Client: The target is a redoxin domain-containing protein from Chloroflexota, or possibly one domain of it.

Target sequence: MFPRIEGQNLEGRLFRLPSDFEGRYNVIMIAFTEMQQYEVFTWVDFLAQLRASTPEVAVYELPTVPEYGFFQRMMLDYWMRTGIPDPHTRATTITLYTDQAAFIRTLDLPHMHTMYTLLVDRDGNVLWRAAGRFDDQKGASLTARLRELAPING

Starting minibinder: MKKTPKEKAKESIERYFPGNEEIKKFLFDMVEDSKEEFSEEQVEEFGEFLKNNPEFIQEIFEKFKKLQ

The predicted pose of the binder on its target:
Amino acid sequence: MFPRIEGQNLEGRLFRLPSDFEGRYNVIMIAFTEMQQYEVFTWVDFLAQLRASTPEVAVYELPTVPEYGFFQRMMLDYWMRTGIPDPHTRATTITLYTDQAAFIRTLDLPHMHTMYTLLVDRDGNVLWRAAGRFDDQKGASLTARLRELAPING
Amino acid sequence: MKKTPKEKAKESIERYFPGNEEIKKFLFDMVEDSKEEFSEEQVEEFGEFLKNNPEFIQEIFEKFKKLQ
């Protein structure tokens, strides 16, 4: 289950997750380090196409970092916000300042050495997951999972 | 005249980063970008943050420069 956790997007809006995710299904990219942003980048084009073709899907990035004090958070938030010129991307990037070890344990993630991509509904059910950079097999797997969940399959 | 909390915060930036014009500008812009009203206690805490975390501040500033 995706944990109950609060974070602000890079526009300053508070999200109480998972219920405040806007999609019926939400693709979330979890990254723990700046270097993992290169892995996140490999997903961007695929997920933009997926979002454009699938209205029930929202896409978020969740930078997941250690707990910091008030001013450290302000400075980190400012740095991240100024590095993302697209306001839609800023609105869908939600920074989590949390106990990272507890977070990965709750999600049954084995380590923090790579990014993860999860499919999560607003109740916190984890419907699909992948580790690491994008590849075509992961894209096909996610697409197949979403087709299983589509109500028109009835 | 009475200075606002943000003006007091900027004075602290001047105090702890004299002659470092690029870091000062980064910190000034960060303070102005904040929508939060600083309390008098938070102004004091900000001064302590600047004093006690120079390596953290330098690290984030260097990351900020790479984005520019």
């Amino acid at each position: 289950m995706f944990p109950r956790i609060e974070g602000q997007n890079l526009e300053g809006r508070l999200f109480r997750l998972p219920s405040d995710f806007e999609g019926r299904y939400n693709v979330i990219m979890i990254a723990f380090t700046e270097m993992q942003q290169y892995e996140v980048f490999t997903w961007v084009d695929f997920l933009a196409q997926l979002r454009a073709s699938t209205p029930e899907v929202a896409v978020y990035e969740l930078p997941t970092v250690p707990e910091y004090g008030f001013f450290q958070r302000m400075m980190l938030d400012y740095w991240m916000r100024t590095g993302i010129p697209d306001p839609h991307t800023r609105a869908t990037t939600i920074t989590l300042y949390t106990d990272q070890a507890a977070f990965i344990r709750t999600l049954d993630l084995p380590h923090m050495h790579t990014m993860y991509t999860l499919l999560v509904d607003r109740d916190g059910n984890v419907l699909w997951r992948a580790a690491g950079r994008f590849d075509d097999q992961k894209g096909a797997s996610l697409t197949a999972r979403l087709r299983e969940l589509a109500p028109i399959n009835g | 005249m009475k200075k606002t909390p943000k003006e007091k915060a900027k004075e602290s930036i001047e105090r702890y980063f004299p002659g470092n014009e690029e870091i000062k500008k980064f910190l000034f812009d960060m303070v102005e970008d904040s929508k939060e009203e600083f309390s008098e206690e938070q102004v004091e805490e900000f001064g302590e943050f600047l004093k006690n975390n120079p390596e953290f501040i330098q690290e984030i500033f260097e990351k900020f420069k790479k984005l520019q």

Consultant: The structures and binding effects here are all computed predictions rather than measurements.

Client: The first mutant changes the binder's D to E at position 33 and K to N at position 63. D33 lies against the target's Y78 and forms a salt bridge with R81, while K63 pairs with the target's E34 and rests on W79. What happens?

Consultant: The modelled interaction gets weaker. E33 keeps Y78, and N63 stays on W79 with a backbone hydrogen bond, but both salt bridges disappear. Losing them together may be the cost.

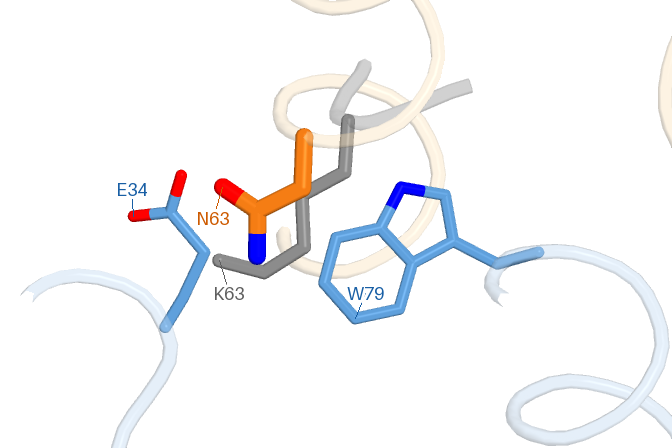
K to N at binder position 63 near the target's E34 and W79, with the old side chain gray, the new one orange and target residues blue. Each close-up shows one of several predicted models, with close polar atoms joined by dashes; only those that persist from model to model count as bonds in the text.

Client: What about D to N at position 33, with F to Y at position 46? In helix 3, F46 touches the target's F71.

Consultant: That also weakens the modelled interaction. Y46 still meets F71, but neutral N33 loses the salt bridge and hardly reaches Y78. Either that or the hydroxyl added near a nonpolar patch could be responsible.

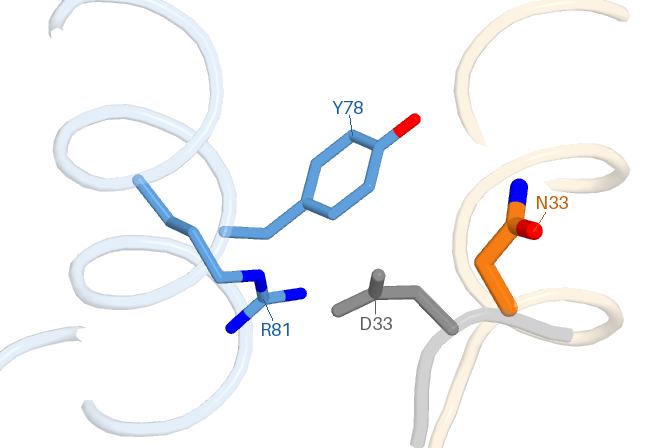
D to N at binder position 33, with the target's Y78 and R81.

Client: Suppose D to N at position 33 comes with Q to N at position 42, where the glutamine only grazes the target's F70 and F71.

Consultant: Again the modelled interaction is weaker. N42 settles on F71, and N33 trades its contacts for a backbone hydrogen bond with R81. The binder's F56 and I60 also leave the target's L76, and that lost packing may outweigh the gains.

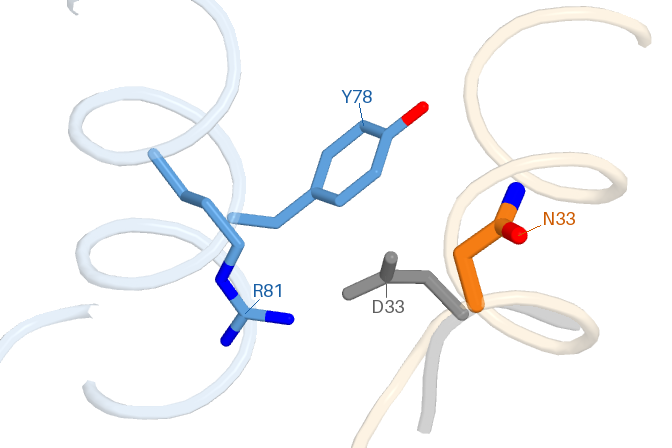
D to N at binder position 33 in this mutant, beside the target's Y78 and R81.

Client: Next is F to Y at position 38 and L to F at position 67. F38 reaches from a loop to the target's F71 and M74, and L67, in helix 4, covers W79 and G83.

Consultant: The result is a weaker modelled interaction. Y38 moves over to F70, and F67 keeps only W79. Both larger side chains may fit their old places less well.

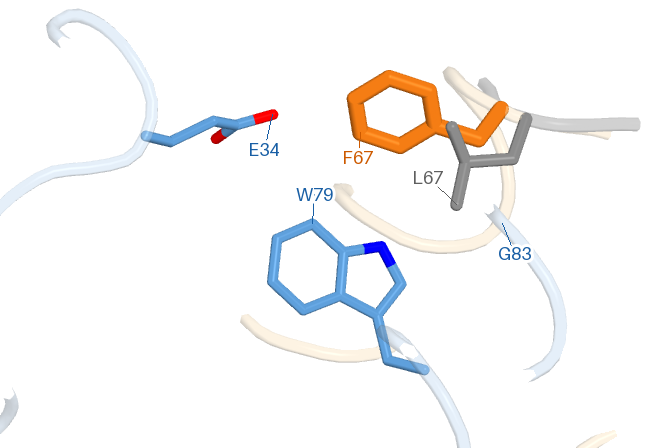
L to F at binder position 67, with the target's E34, W79 and G83.

Client: And D to A at position 33, with E to N at position 37? The loop residue E37 has no lasting contact with the target.

Consultant: The modelled interaction is essentially unchanged, so the starting design stays. N37 makes no lasting contact either, and A33 still touches Y78. Alanine cannot form a salt bridge, so the one to R81 seems dispensable, and the earlier setbacks probably involve more than its loss.

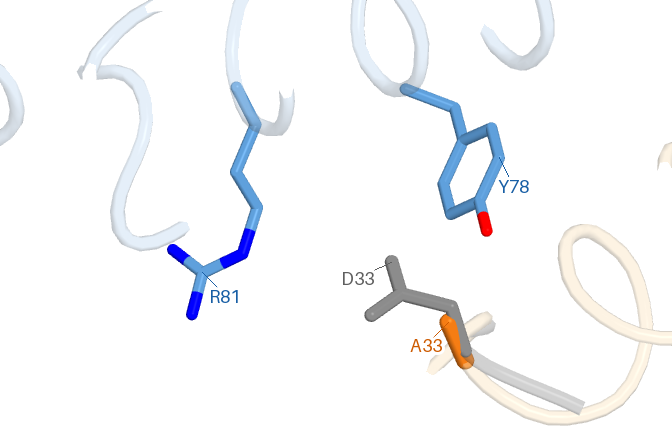
D to A at binder position 33, near the target's Y78 and R81.

Client: How about F to Y at position 38 again, with F to L at position 64? In helix 4, F64 sits against the target's Y78 and T82.

Consultant: Here the modelled interaction gets much weaker. Y38 scarcely reaches F71 and M74, L64 shifts to W79, and the binder's F56 and I60 lose L76. Tyrosine at 38 gives up the original packing in both pairings, and leucine may be too small to replace the ring at 64.

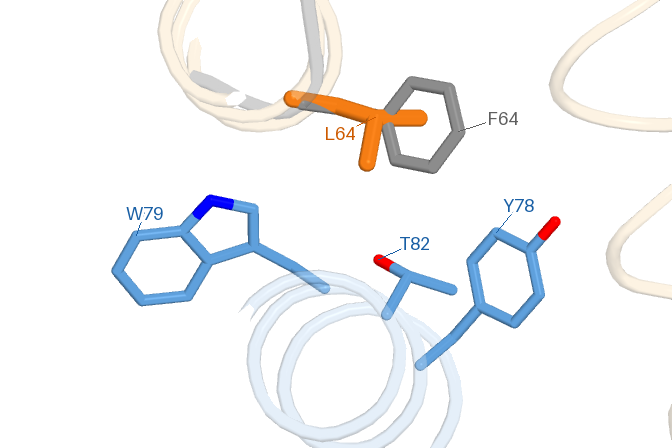
F to L at binder position 64, with the target's Y78, W79 and T82.

Client: Take D to F at position 29 and S to E at position 34. The binder's D29 just brushes the target's Y78, and its S34 just brushes M74.

Consultant: There is no real change in the modelled interaction, and neither swap is kept. The binder's new glutamate leans on M74, but F29 remains at the fringe of Y78. A large hydrophobic ring presumably offers little if it stays unburied.

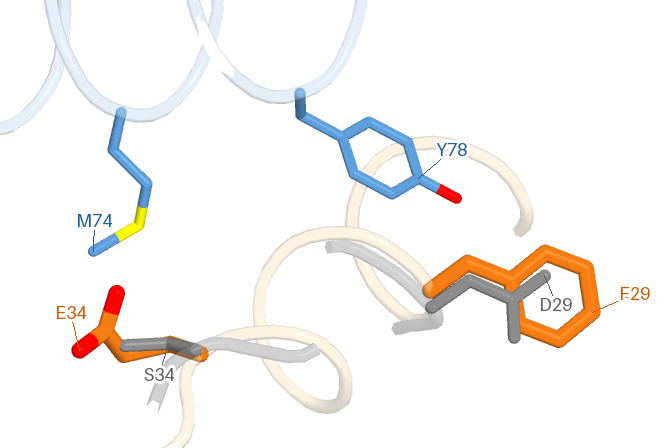
S to E at binder position 34 and D to F at 29, with the target's M74 and Y78.

Client: What of S to D at position 34 and N to Q at position 53? N53, in the loop before helix 4, makes only glancing contact with the target's Q72.

Consultant: The modelled interaction gets stronger, and this becomes the best design so far, with both swaps carried forward. D34 rests on M74, while Q53 lies against Q72 and hydrogen-bonds to it. Glutamine's extra carbon plausibly brings its amide within reach, though neither swap appears alone.

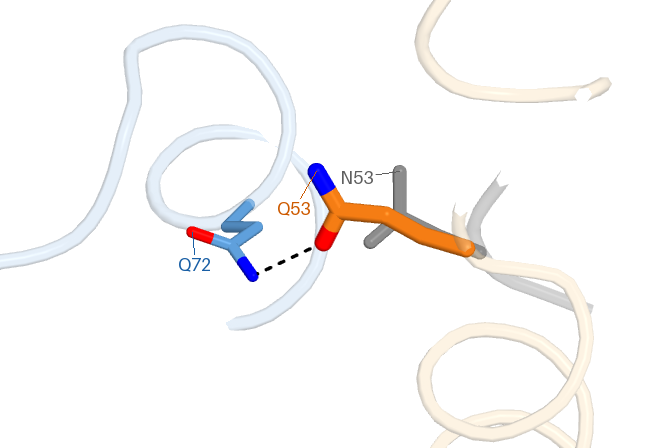
N to Q at binder position 53, beside the target's Q72.

Client: On that design, consider F to E at position 49 and F to L at position 56. F49 contacts the target's F71, Q72 and M75, and F56 contacts Y68, Q72, M75 and L76.

Consultant: The modelled interaction weakens sharply. No reliable binding arrangement emerges, so new contacts are unknown. Putting a charge against a hydrophobic surface while shrinking a central ring probably undermines the core of the interface.

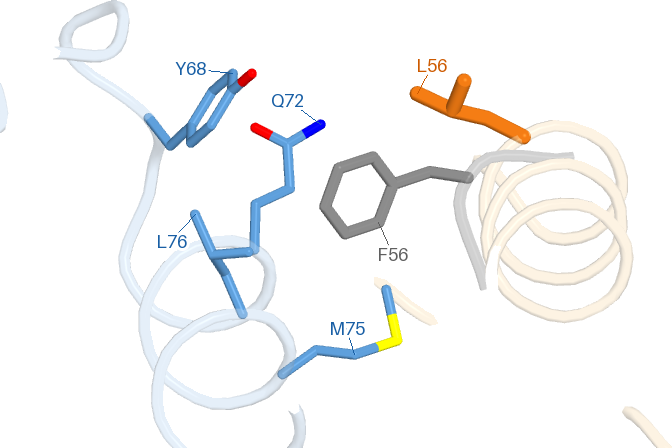
F to L at binder position 56, with the target's Y68, Q72, M75 and L76.

Client: What about F to R at position 26 and M to I at position 30? Both are in helix 2 and touch the target's M75 and Y78, and M30 also reaches M74.

Consultant: A far weaker modelled interaction results. I30 retains methionine's partners and adds W79, but R26 leaves M75 and Y78 for W79. Elsewhere, the binder's F56 loses L76 and L67 loses G83. Charged arginine is likely a poor substitute for that ring, although branched isoleucine may also disturb the fit.

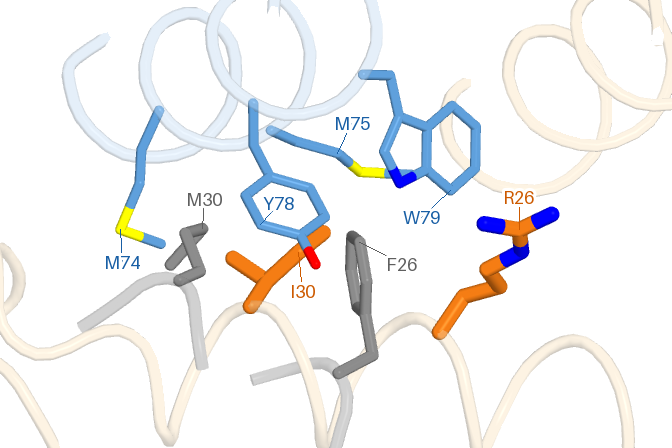
M to I at binder position 30 and F to R at 26, with the target's M74, M75, Y78 and W79.

Client: Now D to V at position 33 and F to V at position 46. Here D33 rests on the target's Y78, and F46 on F71.

Consultant: The modelled interaction comes out weaker. Both valines keep those partners, and V46 adds F70. Their neighbours rearrange, however: among other shifts, the binder's F26 loses M75, D34 loses M74 and F38 loses F71. Valine's small, branched side chain suits helices poorly and may unsettle the packing.

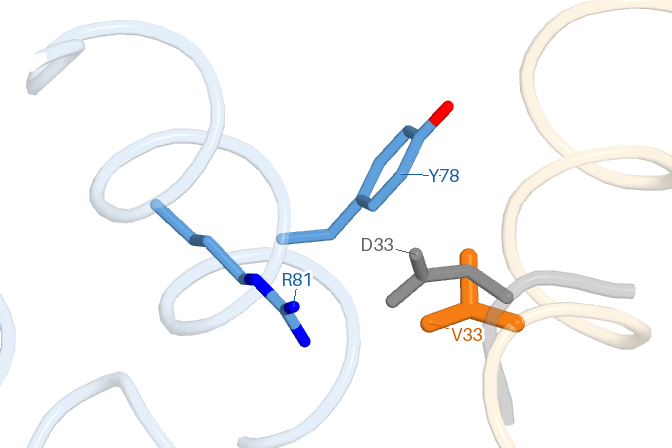
D to V at binder position 33, with the target's Y78 and R81.

Client: And Q to W at position 53, with I to M at position 57? Q53 has its hydrogen bond to the target's Q72, and I57 touches M75.

Consultant: This makes the modelled interaction much weaker. Both new residues lie on M75, and the bond to Q72 is gone. The binder's E59 gains a hydrogen bond to Y68, but F56 loses L76 and K63 loses both target partners. The bulky tryptophan may be displacing helix 4.

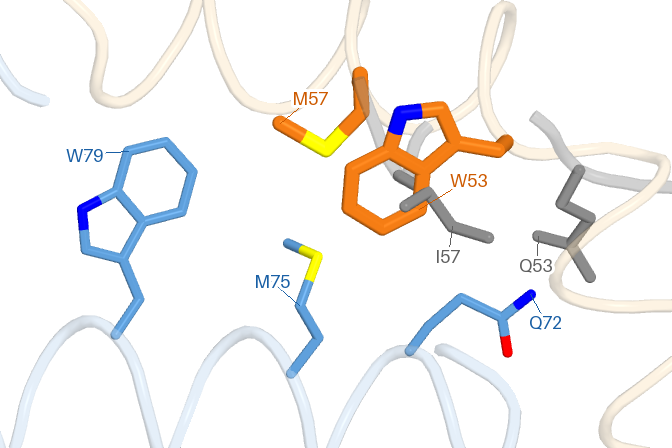
Q to W at binder position 53 and I to M at 57, with the target's Q72, M75 and W79.

Client: Consider Q to F at position 42 and K to H at position 63. Q42 skims the target's F70 and F71, and K63 contacts its E34 and W79.

Consultant: The modelled interaction is greatly weakened. F42 hardly meets F71. H63 keeps both partners, but a hydrogen bond replaces the salt bridge, and the binder's F64 loses Y78. Shorter, mostly neutral histidine may serve this acidic spot less well than lysine.

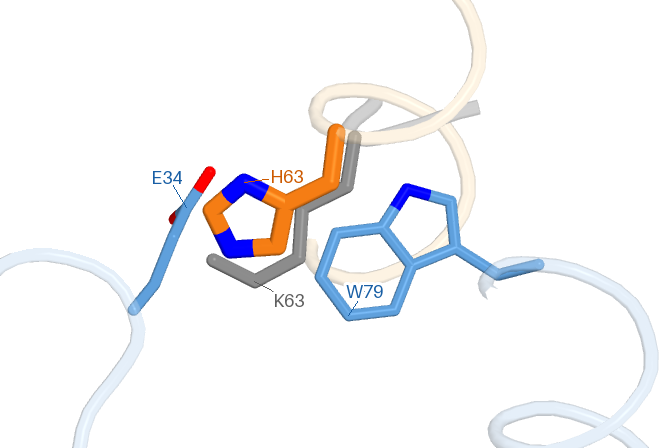
K to H at binder position 63, beside the target's E34 and W79.

Client: What follows from F to H at position 46 and Q to L at position 53, whose partners are the target's F71 and Q72 respectively?

Consultant: A much weaker modelled interaction, with no dependable placement of the binder. Histidine makes a hydrophobic contact more polar, while leucine's side chain cannot hydrogen-bond, so each may be mismatched to its partner.

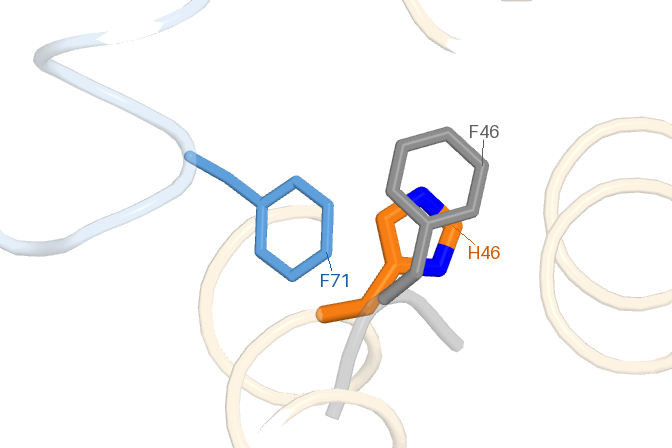
F to H at binder position 46, with the target's F71.

Client: How about M to W at position 30, with Q to F at position 42? M30 spans the target's M74, M75 and Y78, while Q42 is at the edge of F70 and F71.

Consultant: The modelled interaction becomes far weaker. W30 exchanges M75 for F71, and F42 now lies on F70, F71 and M74. Meanwhile the binder's F38 loses both partners and D34 loses M74. The new rings appear to crowd out existing contacts.

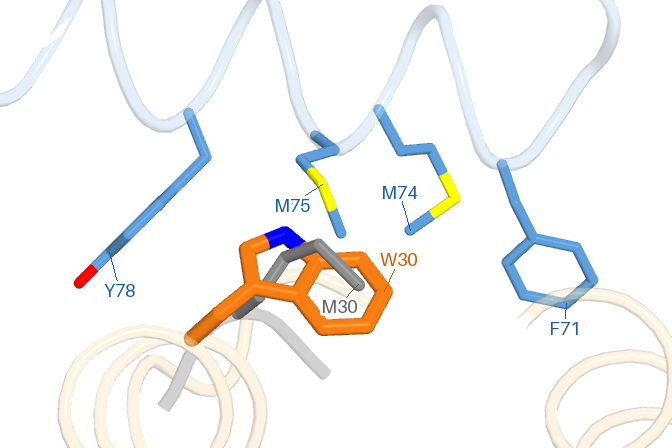
M to W at binder position 30, with the target's F71, M74, M75 and Y78.

Client: Next, F to Y at position 64 and L to S at position 67. F64 contacts the target's Y78 and T82, and in this design L67 touches G83.

Consultant: The modelled interaction strengthens, and both swaps join the best design so far. Y64 keeps Y78 but not T82, S67 only grazes W79 and G83, and the binder's K63 gains a backbone hydrogen bond to W79. The contacts don't fully explain the gain, though more polar residues may suit this edge.

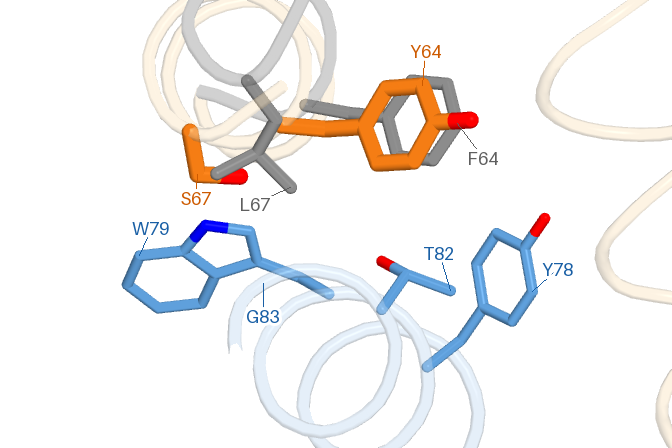
F to Y at binder position 64 and L to S at 67, with the target's Y78, W79, T82 and G83.

Client: From there, what about F to L at position 49 and F to Y at position 56? Between them, those rings cover the target's Y68, F71, Q72, M75 and L76.

Consultant: The modelled interaction gets much weaker. The binder shifts, leaving L49 and Y56 on F71 alone, while its F26 loses M75 and Q53 loses Q72. Even conservative swaps disrupt this pair, suggesting that it depends on a close fit.

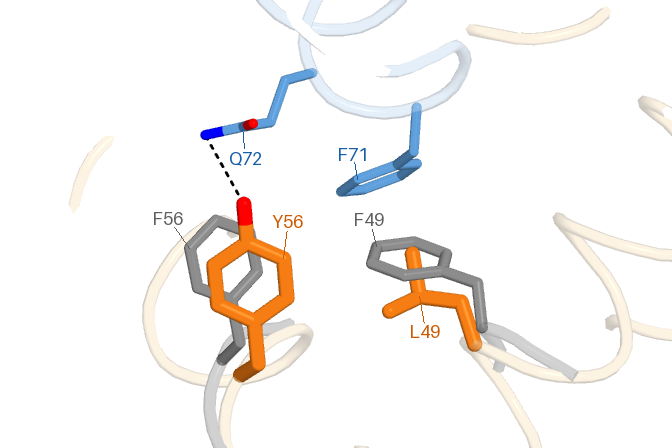
F to Y at binder position 56 and F to L at 49, with the target's F71 and Q72 and the old binder overlaid on the new pose.

Client: Which design is best overall?

Consultant: The one with S to D at position 34, N to Q at position 53, F to Y at position 64 and L to S at position 67. Its modelled interaction is much stronger than the starting design's, and its interface is confidently predicted.

Final sequence: MKKTPKEKAKESIERYFPGNEEIKKFLFDMVEDDKEEFSEEQVEEFGEFLKNQPEFIQEIFEKYKKSQ

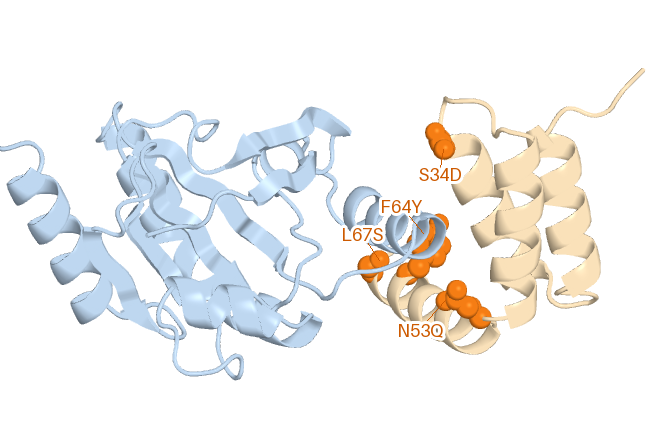
The whole final complex, with the target pale blue, the binder pale orange and side chains that differ from the start as orange spheres.

Client: So what does this target want from a binder?

Consultant: The predictions favor close hydrophobic packing on its helical patch of F71, M74, M75, L76, Y78 and W79. The binder supplies this through phenylalanines at 26, 38, 46, 49 and 56, flexible methionine at 30, and isoleucines at 57 and 60. Around that core, they favor glutamine at 53 to hydrogen-bond with the target's Q72, lysine at 63 to pair with the target's E34, and aspartate at 34 beside M74. They also favor an aromatic ring at 64 against Y78, with tyrosine there and serine at 67 faring best. The salt bridge from the binder's D33 appears optional.

They weigh against charged, polar or smaller replacements for the core phenylalanines, including tyrosine, and against bulky rings at 30, 42 or 53 that may displace existing contacts. Because every mutant pairs two swaps, these preferences at individual positions remain inferences.